# Shaping a nanobody against a DNA polymerase V subunit

The surface covered by this binder was a stretch of β-strands and adjoining loops, where aliphatic and aromatic side chains lay among polar ones. It belonged to the autoproteolytic subunit of translesion error-prone DNA polymerase V from Betaproteobacteria, and the binder was a 122-residue nanobody (VHH). All structures and binding outcomes here were computed, and none was tested by experiment.

Target sequence: MSLDAHLVEHREATFFARVAGDSMTGFGIHDGDLLVVDRAREAADRSVVIAVVDGEFTVKQLCRLPEGVLLRACGQGHGDILVTAEQNLTIWGVVRWAIHRV

Starting nanobody: QVQLVESGGGLVQPGGSLRLSCAASGFTISNAVIGWYRQAPGKQRELVARFIYGGSTNYADSVKGRFTISGDNAKNTVYLQMNSLKPEDTAVYYCNAKFFDLGYVGRTYDYWGQGTQVTVSS

A model of the two together, with the target as the first chain:
């Protein structure tokens, strides 16, 4: 089994990124992990995404709520972003895999 | 080396048009958030337009309908087309790029060009 055949759905829109720090450990994503990011995939509710909010990159979980879109941090209320009508949100890419070296 | 080089500024009469260019090197504009900002004398720098390739564009209310931001991936260049220029558009215009470190999601970089002067006067 080829690893890229298993992990890569859209080859031309797939990016690999190394994680720095521990801000995403609540998503099971750890320092040094290799992320497989798909820029062609449409984000679903509860997807982990690389988003741009008012020009700034962030990695969050996308949550669709009756009151709007919440970009949720690692399950704690601290660092969550409730996206308002005045803010500009773009989903840059969807995190599909985190590859953890043991 | 990351560089942003603005060009296309100059003197123009009210109602005229200019096209600013921001030529990027050291990164690919398709992987960045590119913005045009302006700063008039004695004023704070303000966002004019923001561009994410394949994504959204955003404009300051004062320029909506008059200015258009666009990108050309083949030339790695972002443009600001400025139509129906007014004296209040007089400022130094700066190109800004934000992108994350190669291979590091949790780290972003923020680079600025040197600026190009736009003067709208009779």

Residues are numbered sequentially along each chain, without an antibody numbering scheme. Each variant was built on the baseline, the best design up to that point, and compared with it. The starting nanobody, which met the target through all three of its CDR loops, was the first baseline.

## 1. Ile52His

Given Ile52His, the binder was predicted to bind the target less readily. In CDR2, Ile52 had packed against the target's Val52 and Thr90, whereas the histidine variant could not be placed with confidence. A flat, polar ring was probably a poor substitute for a branched hydrocarbon beside valine. The baseline kept isoleucine.

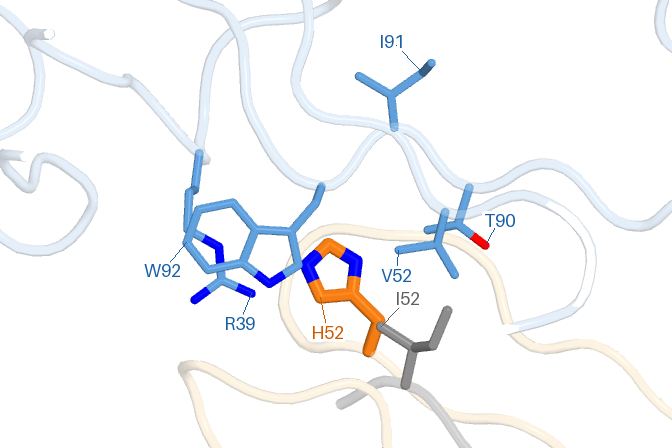
Ile52His near the target's Val52 and Thr90, with the old side chain in gray, the new one in orange and target residues in blue. Throughout, dashed lines are the polar contacts of just the one model drawn; the text counts only contacts that most of the models share.

## 2. Asn31Trp, Ser56Leu and Lys98Thr

When the binder took on Asn31Trp, Ser56Leu and Lys98Thr, its predicted engagement with the target was impaired. Asn31 in CDR1 had only brushed the target's Phe15, Phe57 and Trp92. Ser56 in CDR2 had hydrogen-bonded to the target's Thr90, and Lys98 in CDR3 had rested against its Glu56.

No reliable model of the new complex emerged. Added bulk, a lost hydroxyl or the removal of a positive charge beside glutamate could each have contributed, and all three mutations were discarded.

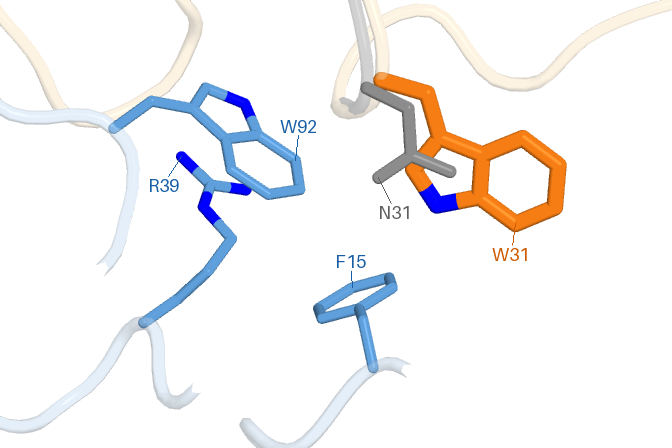
Asn31Trp, laid onto the earlier design's pose, with the target's Phe15, Arg39 and Trp92.

## 3. Val105Lys

With Val105Lys, the modelled binder held the target less firmly. Val105 in CDR3 had formed a backbone-to-backbone hydrogen bond with the target's Arg18, and the variant's position on the target was uncertain. Lysine has the same backbone groups, so its side chain was the likely problem: it would bring a positive charge close to arginine and to a largely nonpolar surface. Valine stayed.

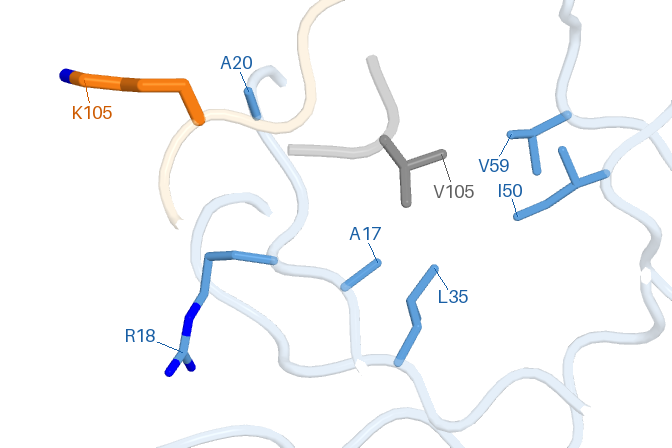
Val105Lys, laid onto the earlier design's pose, with the target's Ala17, Arg18, Leu35, Ile50 and Val59.

## 4. Phe99Ser, Phe100Trp and Gly103His

Carrying Phe99Ser, Phe100Trp and Gly103His in CDR3, the binder formed a weaker predicted interaction than the baseline did. Phe99 had grazed the target's Phe57, Phe100 had nestled against its Ile50, Phe57 and Trp92, and Gly103 had bonded to the backbone of its Arg18.

The variant gave no trustworthy binding geometry and was dropped. Tryptophan may have crowded the hydrophobic cluster, but either of the other mutations could also have disturbed the loop.

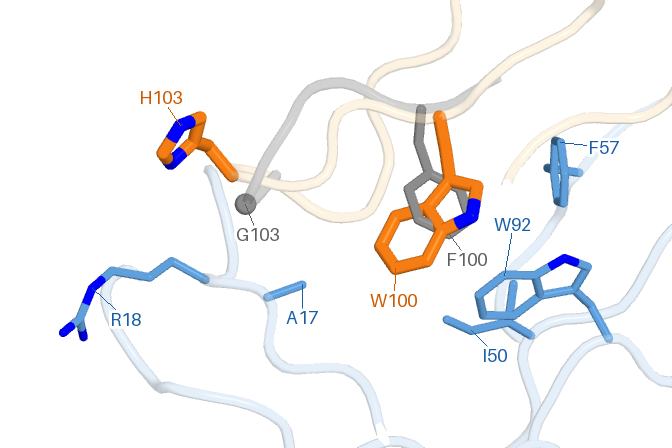
Phe100Trp and Gly103His with the target's Arg18, Ile50, Phe57 and Trp92.

## 5. Ile52Asp

Applied to the baseline, Ile52Asp was predicted to disfavor binding. Isoleucine's packing against the target's Val52 and Thr90 gave way to a complex that could not be modelled with any certainty. Burying a carboxylate costs it the water around it. Since histidine had also lost ground, this position appeared to prefer a nonpolar side chain, and isoleucine remained.

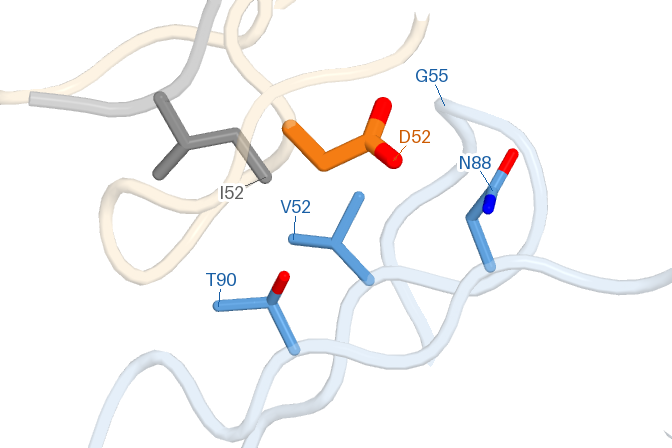
Ile52Asp, laid onto the earlier design's pose, with the target's Val52, Asn88 and Thr90.

## 6. Ser30Glu

Given Ser30Glu, the binder was predicted to bind about as before. The backbone of Ser30 in CDR1 had hydrogen-bonded to the target's Arg39. Glutamate made only faint contact with the target's Phe15, Arg39 and Trp92, while the binder's Asn58 gained a hydrogen bond to the target's Asn88. Placing an acid near arginine thus produced no salt bridge, and the baseline was unchanged.

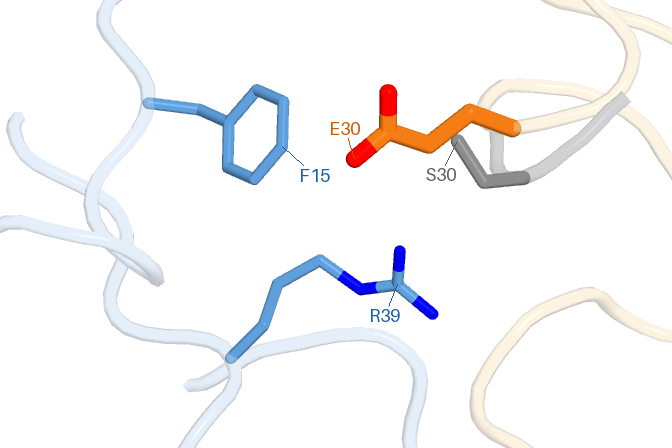
Ser30Glu with the target's Phe15 and Arg39.

## 7. Val33Leu

Once the binder took on Val33Leu, its expected engagement was impaired. Val33 in CDR1 had packed against the target's Val52 and Phe57, and the leucine version found no dependable placement. Both residues are hydrophobic, so shape was the likelier cause: leucine reaches farther and branches later. Valine was retained.

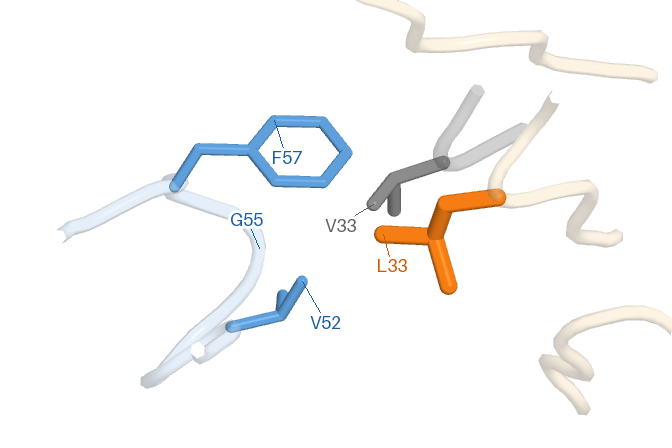
Val33Leu with the target's Val52, Gly55 and Phe57.

## 8. Ser56Asp, Phe100Leu and Gly106Phe

With Ser56Asp, Phe100Leu and Gly106Phe, the modelled binder held the target more firmly. Asp56 gave up serine's hydrogen bond to the target's Thr90 and only skimmed its Leu89 and Thr90. Leu100 kept phenylalanine's partners, the target's Ile50, Phe57 and Trp92. In CDR3, Gly106 had hardly reached the target's Ala20, but Phe106 lay against its Met24, Leu35, Ile50 and Val59.

Covering this additional hydrophobic surface was a plausible source of the gain, although no mutation was tested alone. All three entered the new baseline.

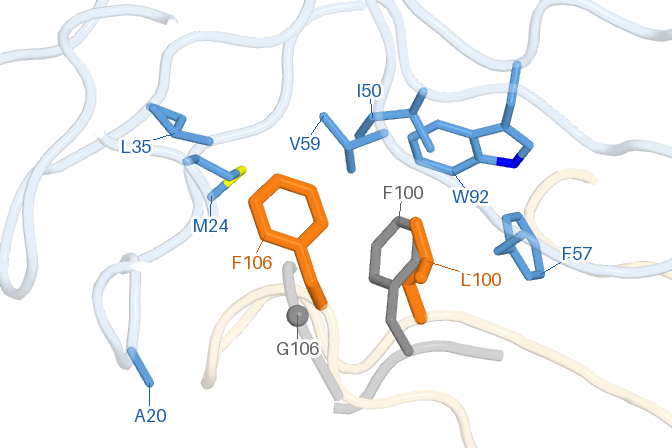
Phe100Leu and Gly106Phe with the target's Met24, Leu35, Ile50, Phe57, Val59 and Trp92.

## 9. Asp56Ser, Val105Ile and Phe106Gly

Carrying Asp56Ser, Val105Ile and Phe106Gly, the binder formed a predicted interaction that roughly matched the baseline's. The restored Ser56 was barely in reach of the target's Thr90, and Gly106 made no lasting contact. Val105 had packed on the target's Val19, while Ile105 spread across its Ala17, Arg18, Val19, Leu35 and Ile50 and kept the backbone bond to Arg18.

Isoleucine may have compensated by covering some of the surface that phenylalanine vacated. Phe106 was evidently dispensable in this combination, but the baseline stood.

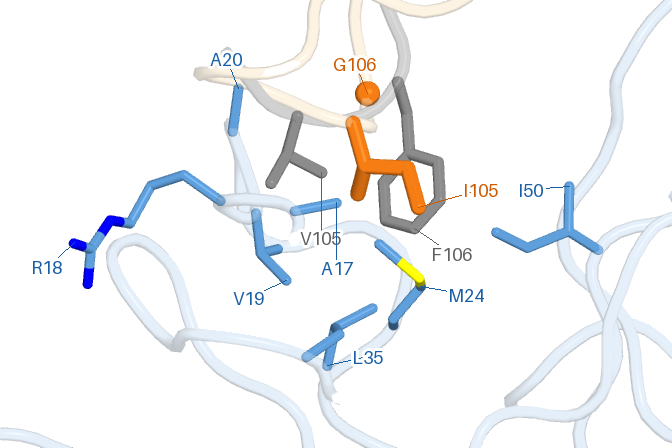
Val105Ile and Phe106Gly with the target's Ala17, Arg18, Val19, Met24, Leu35 and Ile50.

## 10. Gly103Ser

Applied to the baseline, Gly103Ser was essentially neutral for predicted binding. By this stage Gly103 only grazed the target's Arg18, and serine did the same. The small polar side chain seemed to have room but no partner, and it was not adopted.

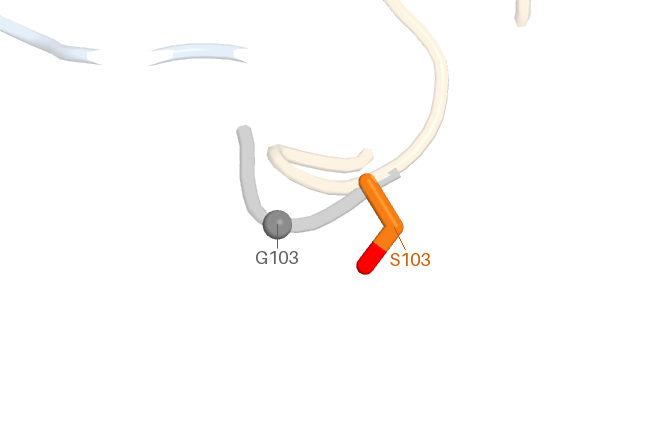
Gly103Ser, with no target residue close enough to be drawn.

## 11. Asp56Ser, Leu102Phe and Val105Ile

Given Asp56Ser, Leu102Phe and Val105Ile, the binder was expected to bind much as before. Ser56 recovered its hydrogen bond to the target's Thr90. In CDR3, Phe102 kept leucine's contacts with the target's Phe15, Ala17 and Trp92 and added its Ile50. Ile105, however, packed on the target's Ala20 instead of Val19 and lost the backbone bond to Arg18. Gains and losses may have cancelled, and nothing was carried forward.

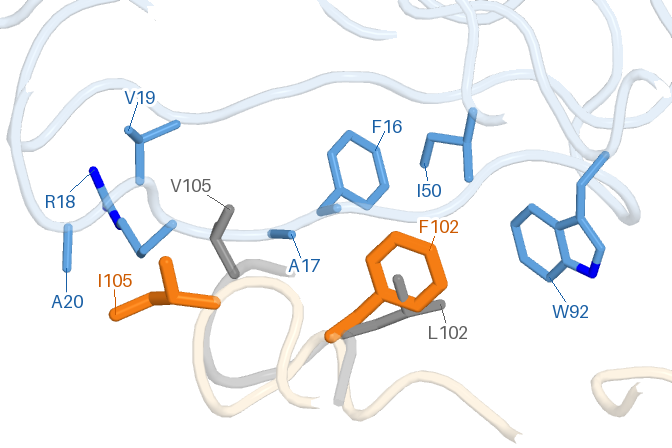
Leu102Phe and Val105Ile with the target's Ala17, Arg18, Val19, Ala20, Ile50 and Trp92.

## 12. Val105Ile

When the binder took on Val105Ile alone, its predicted engagement was preserved. Isoleucine packed against the target's Ile50, in place of valine's contact with the target's Val19 and backbone bond to Arg18. The extra carbon appeared to shift the contacts without improving them, so valine stayed.

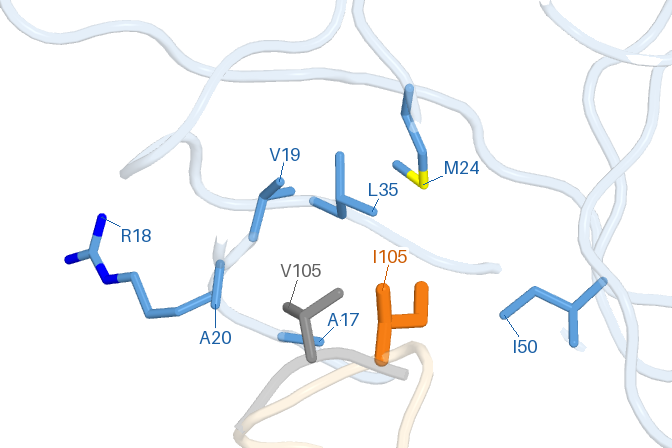
Val105Ile with the target's Arg18, Val19, Leu35 and Ile50.

## 13. Tyr104Asn

With Tyr104Asn, the modelled binder held the target far more firmly. In the baseline's CDR3, Tyr104 had made only glancing contact with the target's Arg18, whereas asparagine settled against the target's Ala20. Its neighbors changed too. The binder's Leu102 left the target's Phe15 and gained a backbone-to-backbone hydrogen bond with Arg18, and the binder's Val105 reached the target's Val59.

Asparagine is compact and common in turns, so it may have let the loop lie better along the target's strand. This single mutation accounted for the gain and joined the baseline.

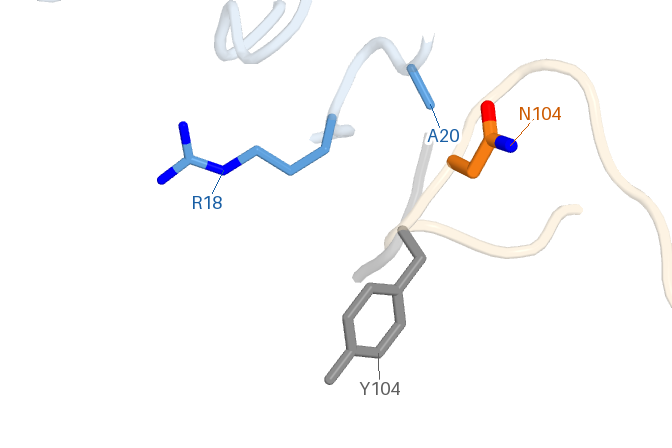
Tyr104Asn with the target's Arg18 and Ala20.

## 14. Val105Ile with Asn104 in place

Carrying Val105Ile, the updated binder formed a predicted interaction on a par with the baseline's. Valine and isoleucine both packed on the target's Ala17, Ile50 and Val59, and both bonded to the backbone of its Arg18. The backbone of the binder's Tyr53 also picked up a hydrogen bond to the target's Arg39, with no evident benefit. Either branched side chain seemed to suit position 105, and valine was kept.

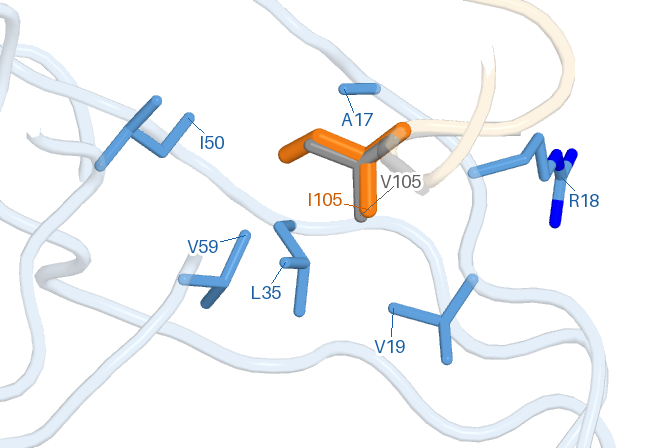
Val105Ile with the target's Ala17, Arg18, Ile50 and Val59.

## 15. Gly55Ser, Leu100Tyr and Asn104Ile

Applied together, Gly55Ser, Leu100Tyr and Asn104Ile were predicted to disfavor binding strongly. The binder's Gly55, in CDR2, had lightly touched the target's Thr90. Leu100 had occupied the target's cluster of Ile50, Phe57 and Trp92, and Asn104 had sat against its Ala20.

The variant could not be positioned reliably and was set aside. Replacing the helpful asparagine was one suspect and pushing a hydroxyl into a nonpolar site was another, but the effects could not be separated.

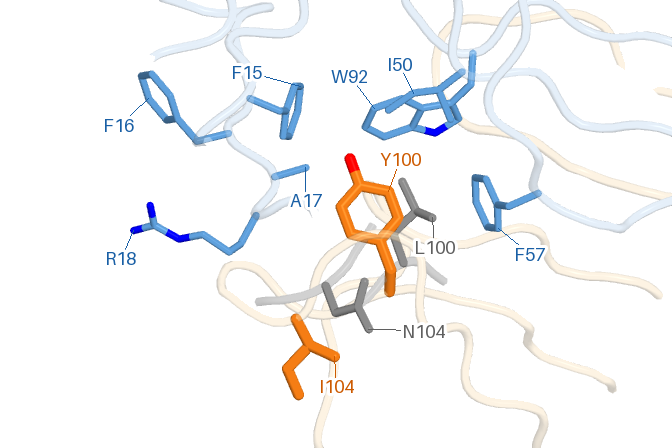
Leu100Tyr and Asn104Ile with the target's Ala17, Arg18, Ile50, Phe57 and Trp92.

## 16. Phe99Leu

Given Phe99Leu, the binder was predicted to bind about as readily as before. Both side chains merely brushed the target's Phe57, while the binder's Val105 exchanged the target's Ile50 for Leu35. Position 99 appeared peripheral enough to accept either hydrophobic residue, and the baseline kept phenylalanine.

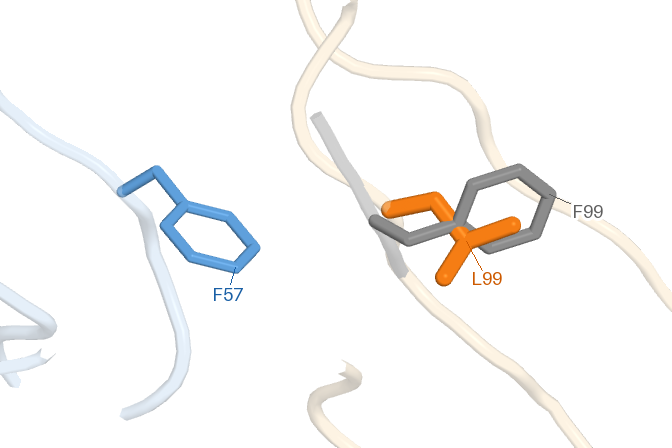
Phe99Leu with the target's Phe57.

## 17. Tyr53Ile, Gly55Glu and Gly103Glu

When the binder took on Tyr53Ile, Gly55Glu and Gly103Glu, its predicted engagement was enhanced. In CDR2, Ile53 lost tyrosine's marginal contact with the target's Arg39, and Glu55 packed on the target's Thr90, which glycine had scarcely reached. Glu103, like glycine, only skirted the target's Arg18.

The added packing may have helped, as might a negative charge near arginine, though no salt bridge appeared. These modest changes did not fully explain the gain, and all three mutations passed into the baseline together.

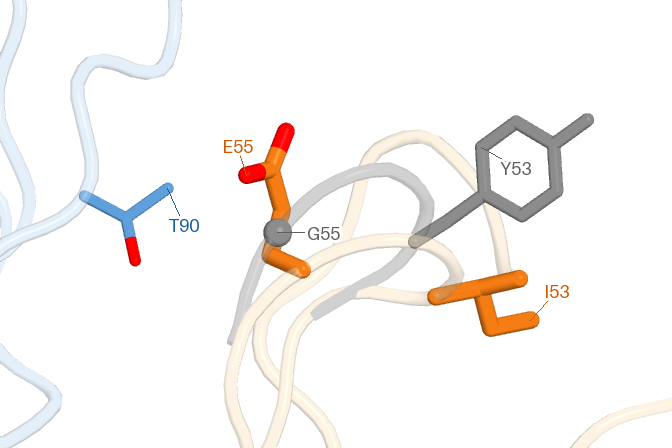
Gly55Glu and Tyr53Ile with the target's Thr90.

## 18. Asn58Arg, Leu100Met and Phe106Tyr

With Asn58Arg, Leu100Met and Phe106Tyr, the modelled binder held the target less firmly. Asn58 in CDR2 had packed on and hydrogen-bonded to the target's Asn88, whereas arginine bonded to the backbone of its Glu86. Met100 retained the target's Ile50 and Trp92 but lost Phe57. Tyr106 kept the target's Met24 and Val59 and added its Val19, Ala20, Gly21 and Ser23. The binder's Asn104 also bonded to the backbone of the target's Ala20, and Val105 gained the target's Leu35.

A wider footprint was therefore not enough. The lost contacts may have mattered more than the new ones, though no single mutation could be blamed. The variant was not kept.

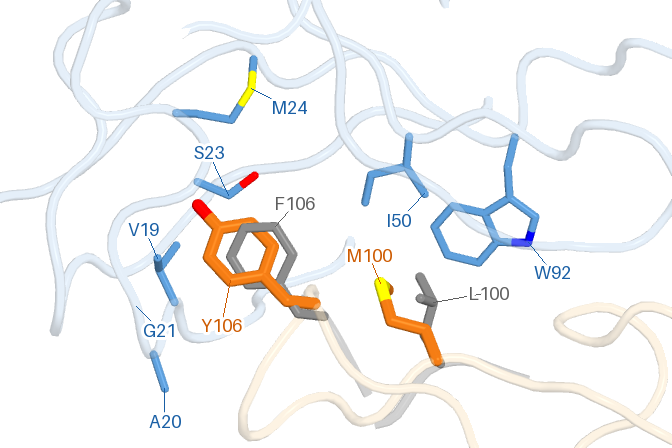
Phe106Tyr and Leu100Met with the target's Val19, Ala20, Ser23, Met24, Ile50 and Trp92.

## The final design

The best design overall was variant 17, which carried Tyr53Ile, Gly55Glu, Ser56Asp, Phe100Leu, Gly103Glu, Tyr104Asn and Gly106Phe. It was predicted to bind far better than the starting nanobody, and its interface was modelled with confidence.

Final sequence: QVQLVESGGGLVQPGGSLRLSCAASGFTISNAVIGWYRQAPGKQRELVARFIIGEDTNYADSVKGRFTISGDNAKNTVYLQMNSLKPEDTAVYYCNAKFLDLENVFRTYDYWGQGTQVTVSS

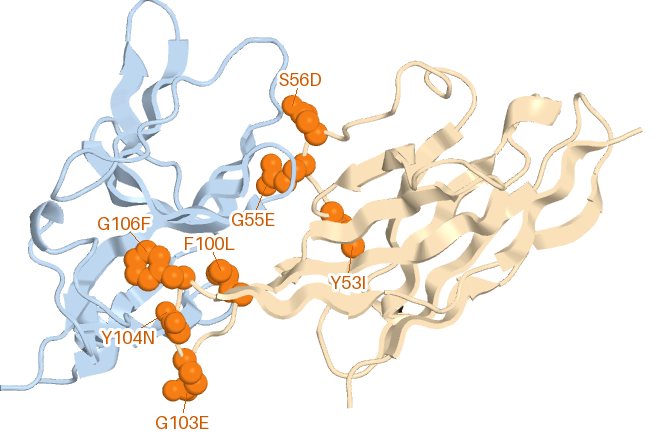
The whole final complex, with the target in pale blue, the binder in pale orange and the side chains that differ from the start as orange spheres.

## What this target wants from a binder

The predictions favored a CDR3 that paired with the backbone of the target's Arg18, through binder residues 102 and 105, while covering the hydrophobic surface nearby. The clearest gain came from a compact asparagine at binder position 104, beside the target's Ala20. Position 105 suited valine or isoleucine against the target's Ala17, Ile50 and Val59. The best design also placed Leu100 on the target's Ile50, Phe57 and Trp92 and Phe106 on its Met24 and Val59, although neither was tested alone.

Outside CDR3, the models favored keeping the binder's Val33 against the target's Val52 and Phe57, and its Ile52 against the target's Val52 and Thr90. Polar residues completed the rim: the binder's Ser30 and Asn31 met the target's Arg39, Glu55 met Thr90, Asn58 met Asn88, and Lys98 met Glu56. Binder positions 30, 99 and 103 tolerated the single substitutions tried.

The predictions argued against histidine or aspartate at binder position 52, leucine at 33 and lysine at 105. Tryptophan, tyrosine and methionine at 100 were also suspect, but appeared only alongside other mutations. Overall, the models favored well-fitted nonpolar side chains and backbone pairing over simply adding bulk or contacts.